How does an antibody grip a mostly helical surface crowded with arginine and lysine? Their long, flexible, positively charged side chains are comfortable in water, and a binder must compensate for the water it displaces while fitting the few nonpolar groups between them. That is the problem posed by this site on an HTH luxR-type domain-containing protein from Pantoea.

Target sequence: MLRVIGKHGENVFLTDKEIAVIGFYMTGMKLQQIACRTGMDVLKIRYHKRRVMRKLGVKNNKELILWFIANRPSFSLEEREG

Starting antibody Fv: VH: QVQLQESGPGLVKPSETLSLTCTVSGFIDDDDIYHWVRQAPGKGLEWLGVIDSDGNTAYNTPFTSRLTISVDTSKNQFSLKLSSVTAADTAVYYCAREDQSDTFHWGQGTLVTVSS VL: EIVLTQSPDFQSVTPKEKVTITCRASQSVIDDLHWYQQKPDQSPKLLIKHASTLLSGIPSRFSGSGSGTDFTLTINSLEAEDAATYYCQQGYDSPHTFGQGTKLEIK

H: and L: mark the antibody's heavy and light chains, each numbered sequentially rather than by an antibody scheme, and residues without a prefix belong to the target. All structures and binding outcomes here come from computation, not measurement. Each variant is compared with the parent sequence, meaning the best design so far.

Q: H:E98 in CDR-H3 has a salt bridge with R50 and a backbone hydrogen bond to R46. What does H:E98Q do?

A: Predicted affinity rises sharply, and this becomes the parent sequence. Glutamine only grazes R50, but H:Q100 now packs against M53 and L:Y92 gains a backbone hydrogen bond to K44. Removing the charge may let the loops settle more favorably.

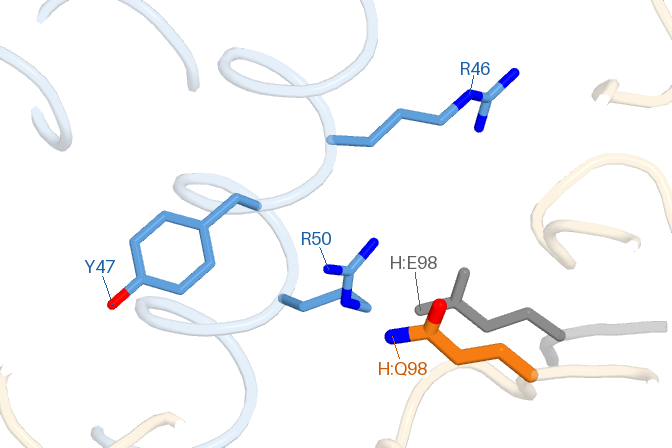
H:E98Q with R46, Y47 and R50, showing the old side chain in gray, the new in orange and target residues in blue. In every panel, a dashed line is a polar contact in that particular model; the text goes by what most predictions agree on, which may be fewer bonds.

Q: L:H50 in CDR-L2 lies against R54 and hydrogen-bonds to it. How does L:H50D fare?

A: It is a far poorer predicted binder, with no reliable placement on the target. Aspartate complements arginine's charge, but probably cannot replace the packing of the histidine ring.

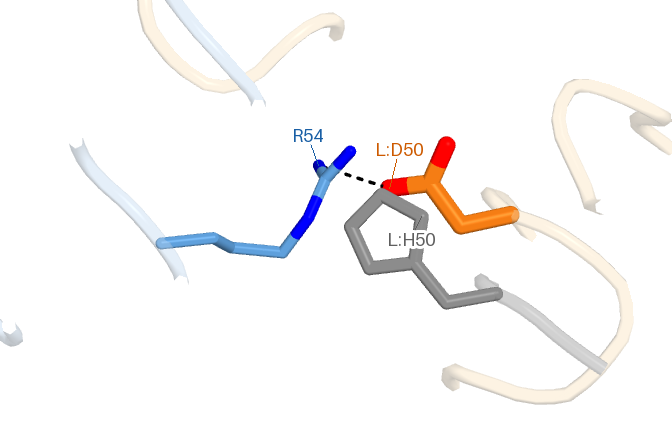
L:H50D beside R54.

Q: In CDR-L3, L:Y92 rests on Y47 and has a backbone hydrogen bond to K44, while L:D93 forms a salt bridge with K44. What follows from L:Y92K plus L:D93Q?

A: The pair comes out ahead in the prediction and is carried forward. Lysine just brushes Y47, glutamine has no lasting contact, and H:N56 loses a hydrogen bond to Q32. These contacts do not explain the gain, and neither substitution can be credited alone.

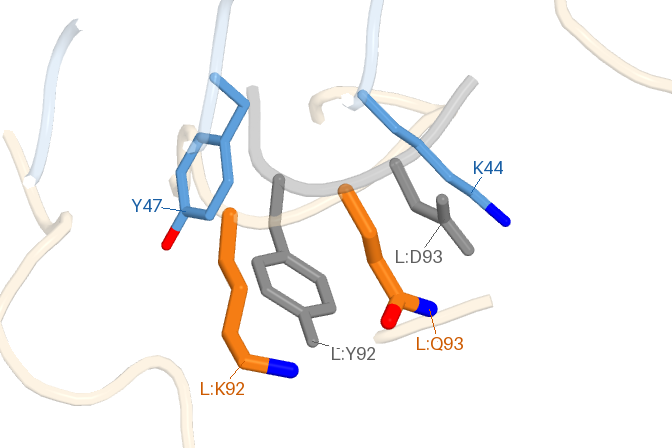
L:Y92K and L:D93Q with K44 and Y47.

Q: H:N56 in CDR-H2 sits against V42 and L43. What happens with H:N56T?

A: Predicted affinity falls steeply. Threonine keeps both contacts, but packing is lost between H:D52 and L43 and between H:Q100 and M53. Branching near the backbone may shift how the antibody sits.

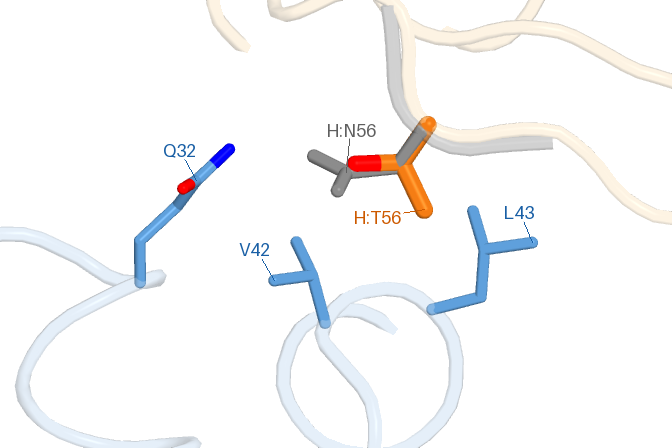
H:N56T with Q32, V42 and L43.

Q: In CDR-H3, H:D99 grazes R50 and H:S101 has no consistent target contact. What about H:D99F with H:S101R?

A: The predicted loss is large, and no dependable pose emerges. Removing an acid and adding arginine may repel this basic surface, though added bulk could also be responsible.

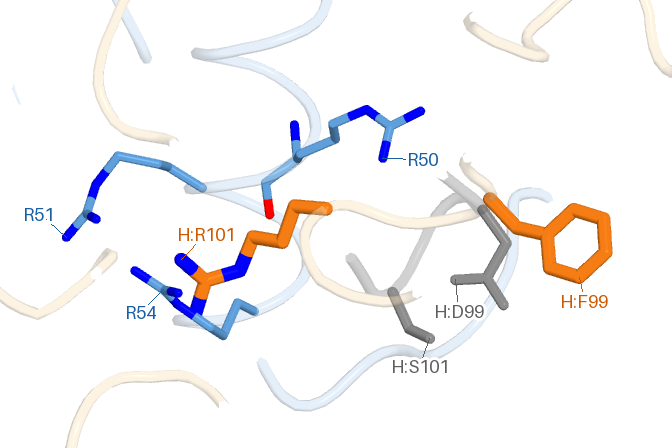
H:D99F and H:S101R laid onto the parent's pose, with R50, R51 and R54.

Q: H:D31 in CDR-H1 forms salt bridges with R46 and K49 and a hydrogen bond to N61. How does H:D31Y compare?

A: Predicted affinity is much lower. Tyrosine lies against N61 but makes none of those polar interactions, suggesting that charge matters more than bulk here.

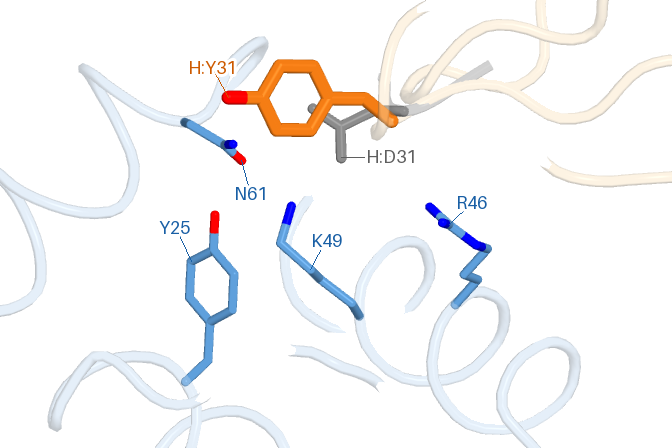
H:D31Y with Y25, R46, K49 and N61.

Q: H:D52 in CDR-H2 packs against L43 and R46 and pairs with the charge of R46. What does H:D52A bring?

A: It brings a large predicted loss and an uncertain placement. Alanine has no charge and little reach, so it probably gives up both roles.

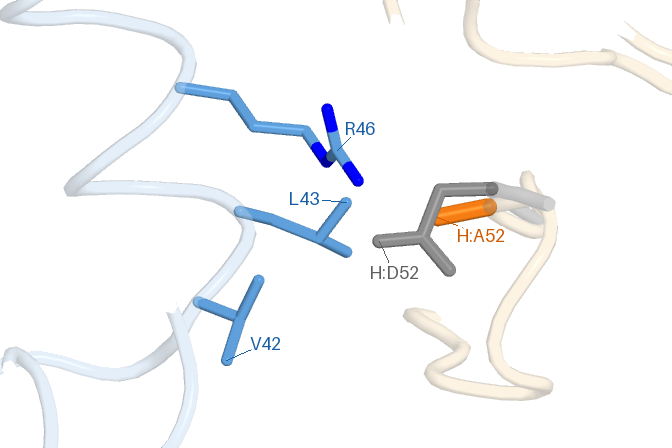
H:D52A laid onto the parent's pose, with V42, L43 and R46.

Q: H:T57 and H:A58 in CDR-H2 only skim L43. What is the effect of H:T57L with H:A58Y?

A: Predicted affinity is about the same, and the parent sequence stays. Leucine and tyrosine still hardly meet L43, so their extra nonpolar surface seems to go unused.

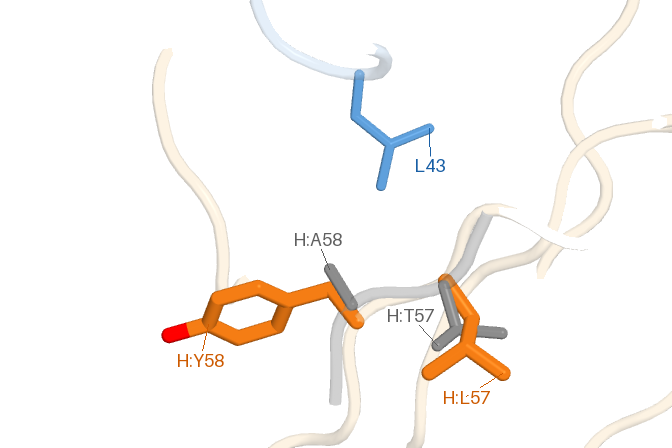
H:T57L and H:A58Y with L43.

Q: H:D102 in CDR-H3 has a salt bridge with R50, and L:H50 packs and hydrogen-bonds with R54. How do H:D102Y and L:H50D fare together?

A: They come out far behind in the prediction, without a trustworthy pose. Tyrosine cannot keep the salt bridge, but L:H50D is already costly alone, so the share of H:D102Y is unknown.

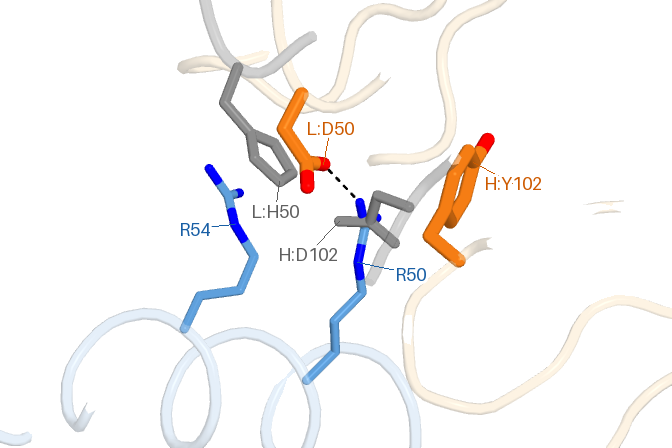
H:D102Y and L:H50D with R50 and R54.

Q: H:N56 touches V42 and L43. What does H:N56D do?

A: Predicted affinity is lower. Aspartate keeps V42 and hydrogen-bonds to Q32 but lets go of L43. Although its shape resembles asparagine's, its charge may sit poorly beside these nonpolar residues.

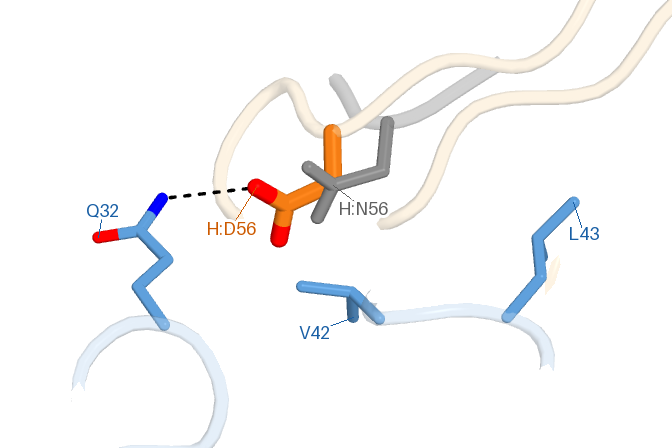
H:N56D with Q32, V42 and L43.

Q: H:A58 brushes L43, and H:D102 pairs with R50. What follows from H:A58F plus H:D102E?

A: The variant is a much poorer predicted binder, and its placement is unresolved. Since tyrosine at H:58 is tolerated in an earlier pair, glutamate's extra length is the likelier cause, though it is not tested alone.

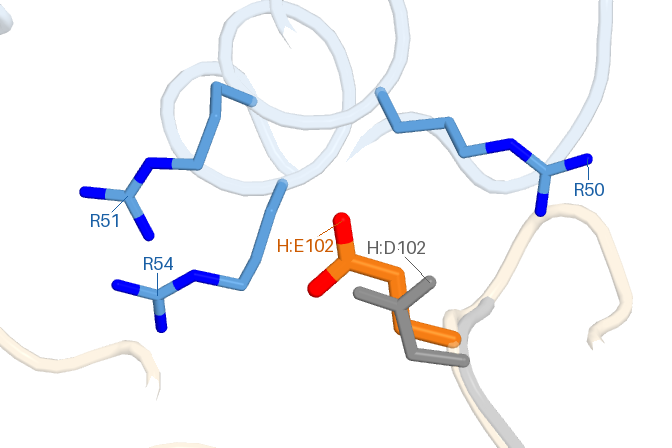
H:D102E with R50, R51 and R54.

Q: L:D31 in CDR-L1 forms salt bridges with R51 and R54. How does L:D31L compare?

A: Predicted affinity falls a long way, and no reliable pose is found. Leucine is similarly branched but nonpolar, probably leaving these arginines short of a countercharge.

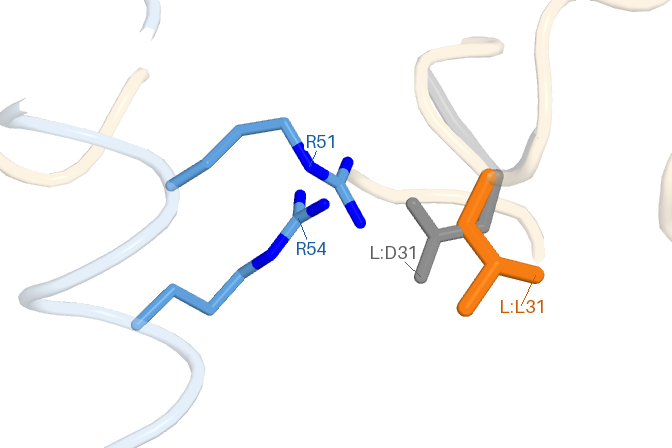
L:D31L laid onto the parent's pose, with R51 and R54.

Q: H:D30 in CDR-H1 has a backbone hydrogen bond to R46, while H:S101 lacks a regular partner. What about H:D30P with H:S101Y?

A: A large predicted loss results, with no clear binding pose. Proline removes an acid and may distort its loop, or tyrosine may crowd CDR-H3. The two effects cannot be separated.

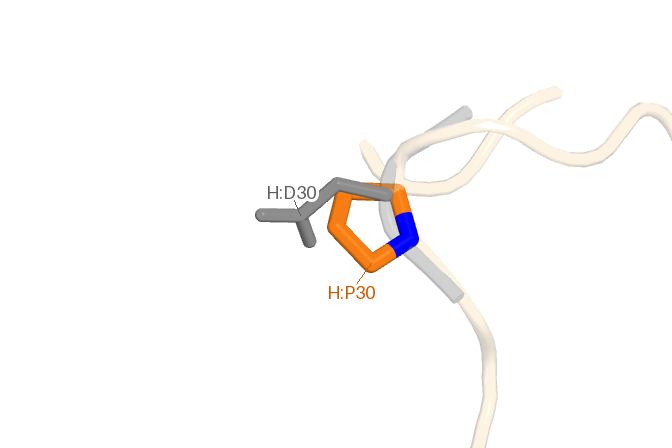
H:D30P laid onto the parent's pose, with no target residue near enough to draw.

Q: H:N56 rests on V42 and L43, and L:G91 in CDR-L3 grazes Y47. What happens with H:N56V and L:G91D?

A: Predicted affinity is far lower. Valine keeps only V42, aspartate still only grazes Y47, and H:D52 loses its packing against L43. That echoes H:N56T and hints at a branching problem, though L:G91D may contribute.

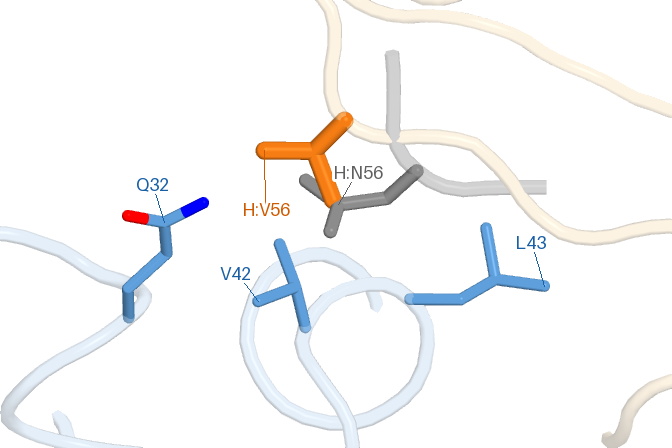
H:N56V with Q32, V42 and L43.

Q: H:Q100 in CDR-H3 lies against M53. What is the effect of H:Q100D?

A: It comes out far behind in the prediction. Aspartate merely skims R50, M53, K59, N60 and N61, and H:D31 loses its salt bridge with K49, although L:K92 gains packing against Y47. The shorter, charged side chain probably fits M53 less well.

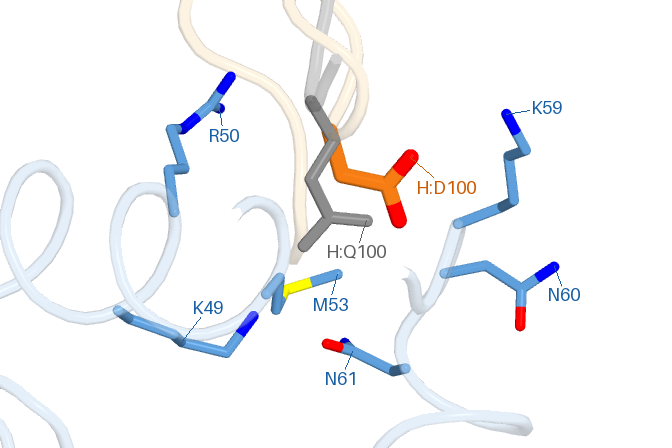
H:Q100D with K49, R50, M53, K59, N60 and N61.

Q: With H:N56 packed against V42 and L43, how does H:N56Q fare?

A: Predicted affinity falls sharply. Glutamine hydrogen-bonds to Q32 and keeps V42 but loses L43. The amide is retained, so the added length is the likely problem.

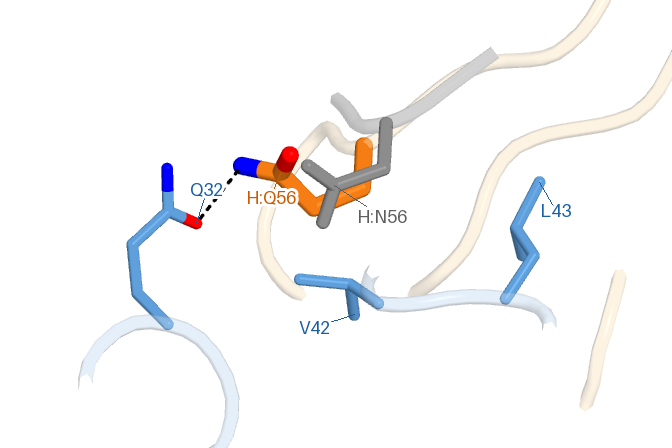
H:N56Q with Q32, V42 and L43.

Q: H:T103 in CDR-H3 makes no persistent contact with the target. What does H:T103N do?

A: It gives a predicted gain and is kept. Asparagine has no persistent contact either, so the contacts offer no explanation. An indirect effect on loop shape is possible.

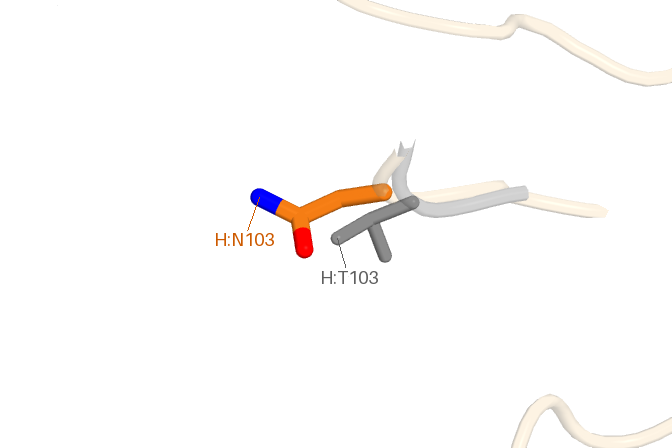
H:T103N, with no target residue near enough to draw.

The best design overall carries H:E98Q, H:T103N, L:Y92K and L:D93Q. It is a far better predicted binder than the starting antibody, and its interface is modelled with confidence.

Final sequence: VH: QVQLQESGPGLVKPSETLSLTCTVSGFIDDDDIYHWVRQAPGKGLEWLGVIDSDGNTAYNTPFTSRLTISVDTSKNQFSLKLSSVTAADTAVYYCARQDQSDNFHWGQGTLVTVSS VL: EIVLTQSPDFQSVTPKEKVTITCRASQSVIDDLHWYQQKPDQSPKLLIKHASTLLSGIPSRFSGSGSGTDFTLTINSLEAEDAATYYCQQGKQSPHTFGQGTKLEIK

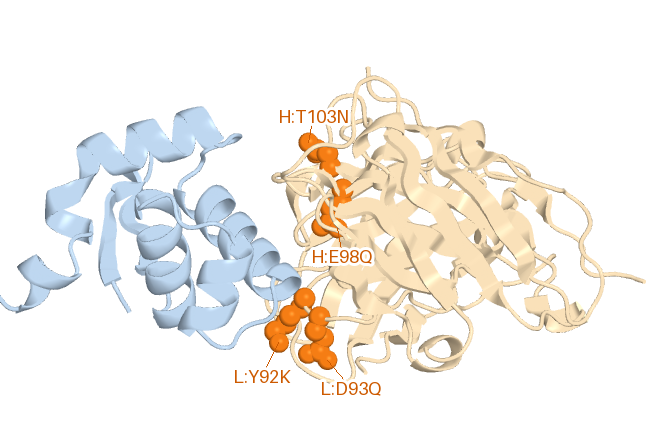
The final complex, with the target pale blue, the binder pale orange and side chains that differ from the start as orange spheres.

The predictions favor short acidic side chains facing the target's arginines: H:D52 and H:D54 at R46, H:D102 at R50, L:D31 at R51 and R54, and L:D32 at R51 and against Y47. In the final model, H:D30 and H:D31 add hydrogen bonds to R46 and N61, respectively. Single substitutions support the acids at H:31, H:52 and L:31 most directly.

Elsewhere the predictions favor fit over added negative charge: asparagine at H:56 beside V42, histidine at L:50 against R54, and glutamine at H:100, which packs against M53 and hydrogen-bonds to K49 and N61. They also prefer neutral amides at H:98 and H:103, and the pair L:K92 and L:Q93, so not every salt bridge is worth keeping. They argue against trading the anchoring aspartates for nonpolar or aromatic residues, branching or lengthening H:56, and adding aspartate simply because the target is basic.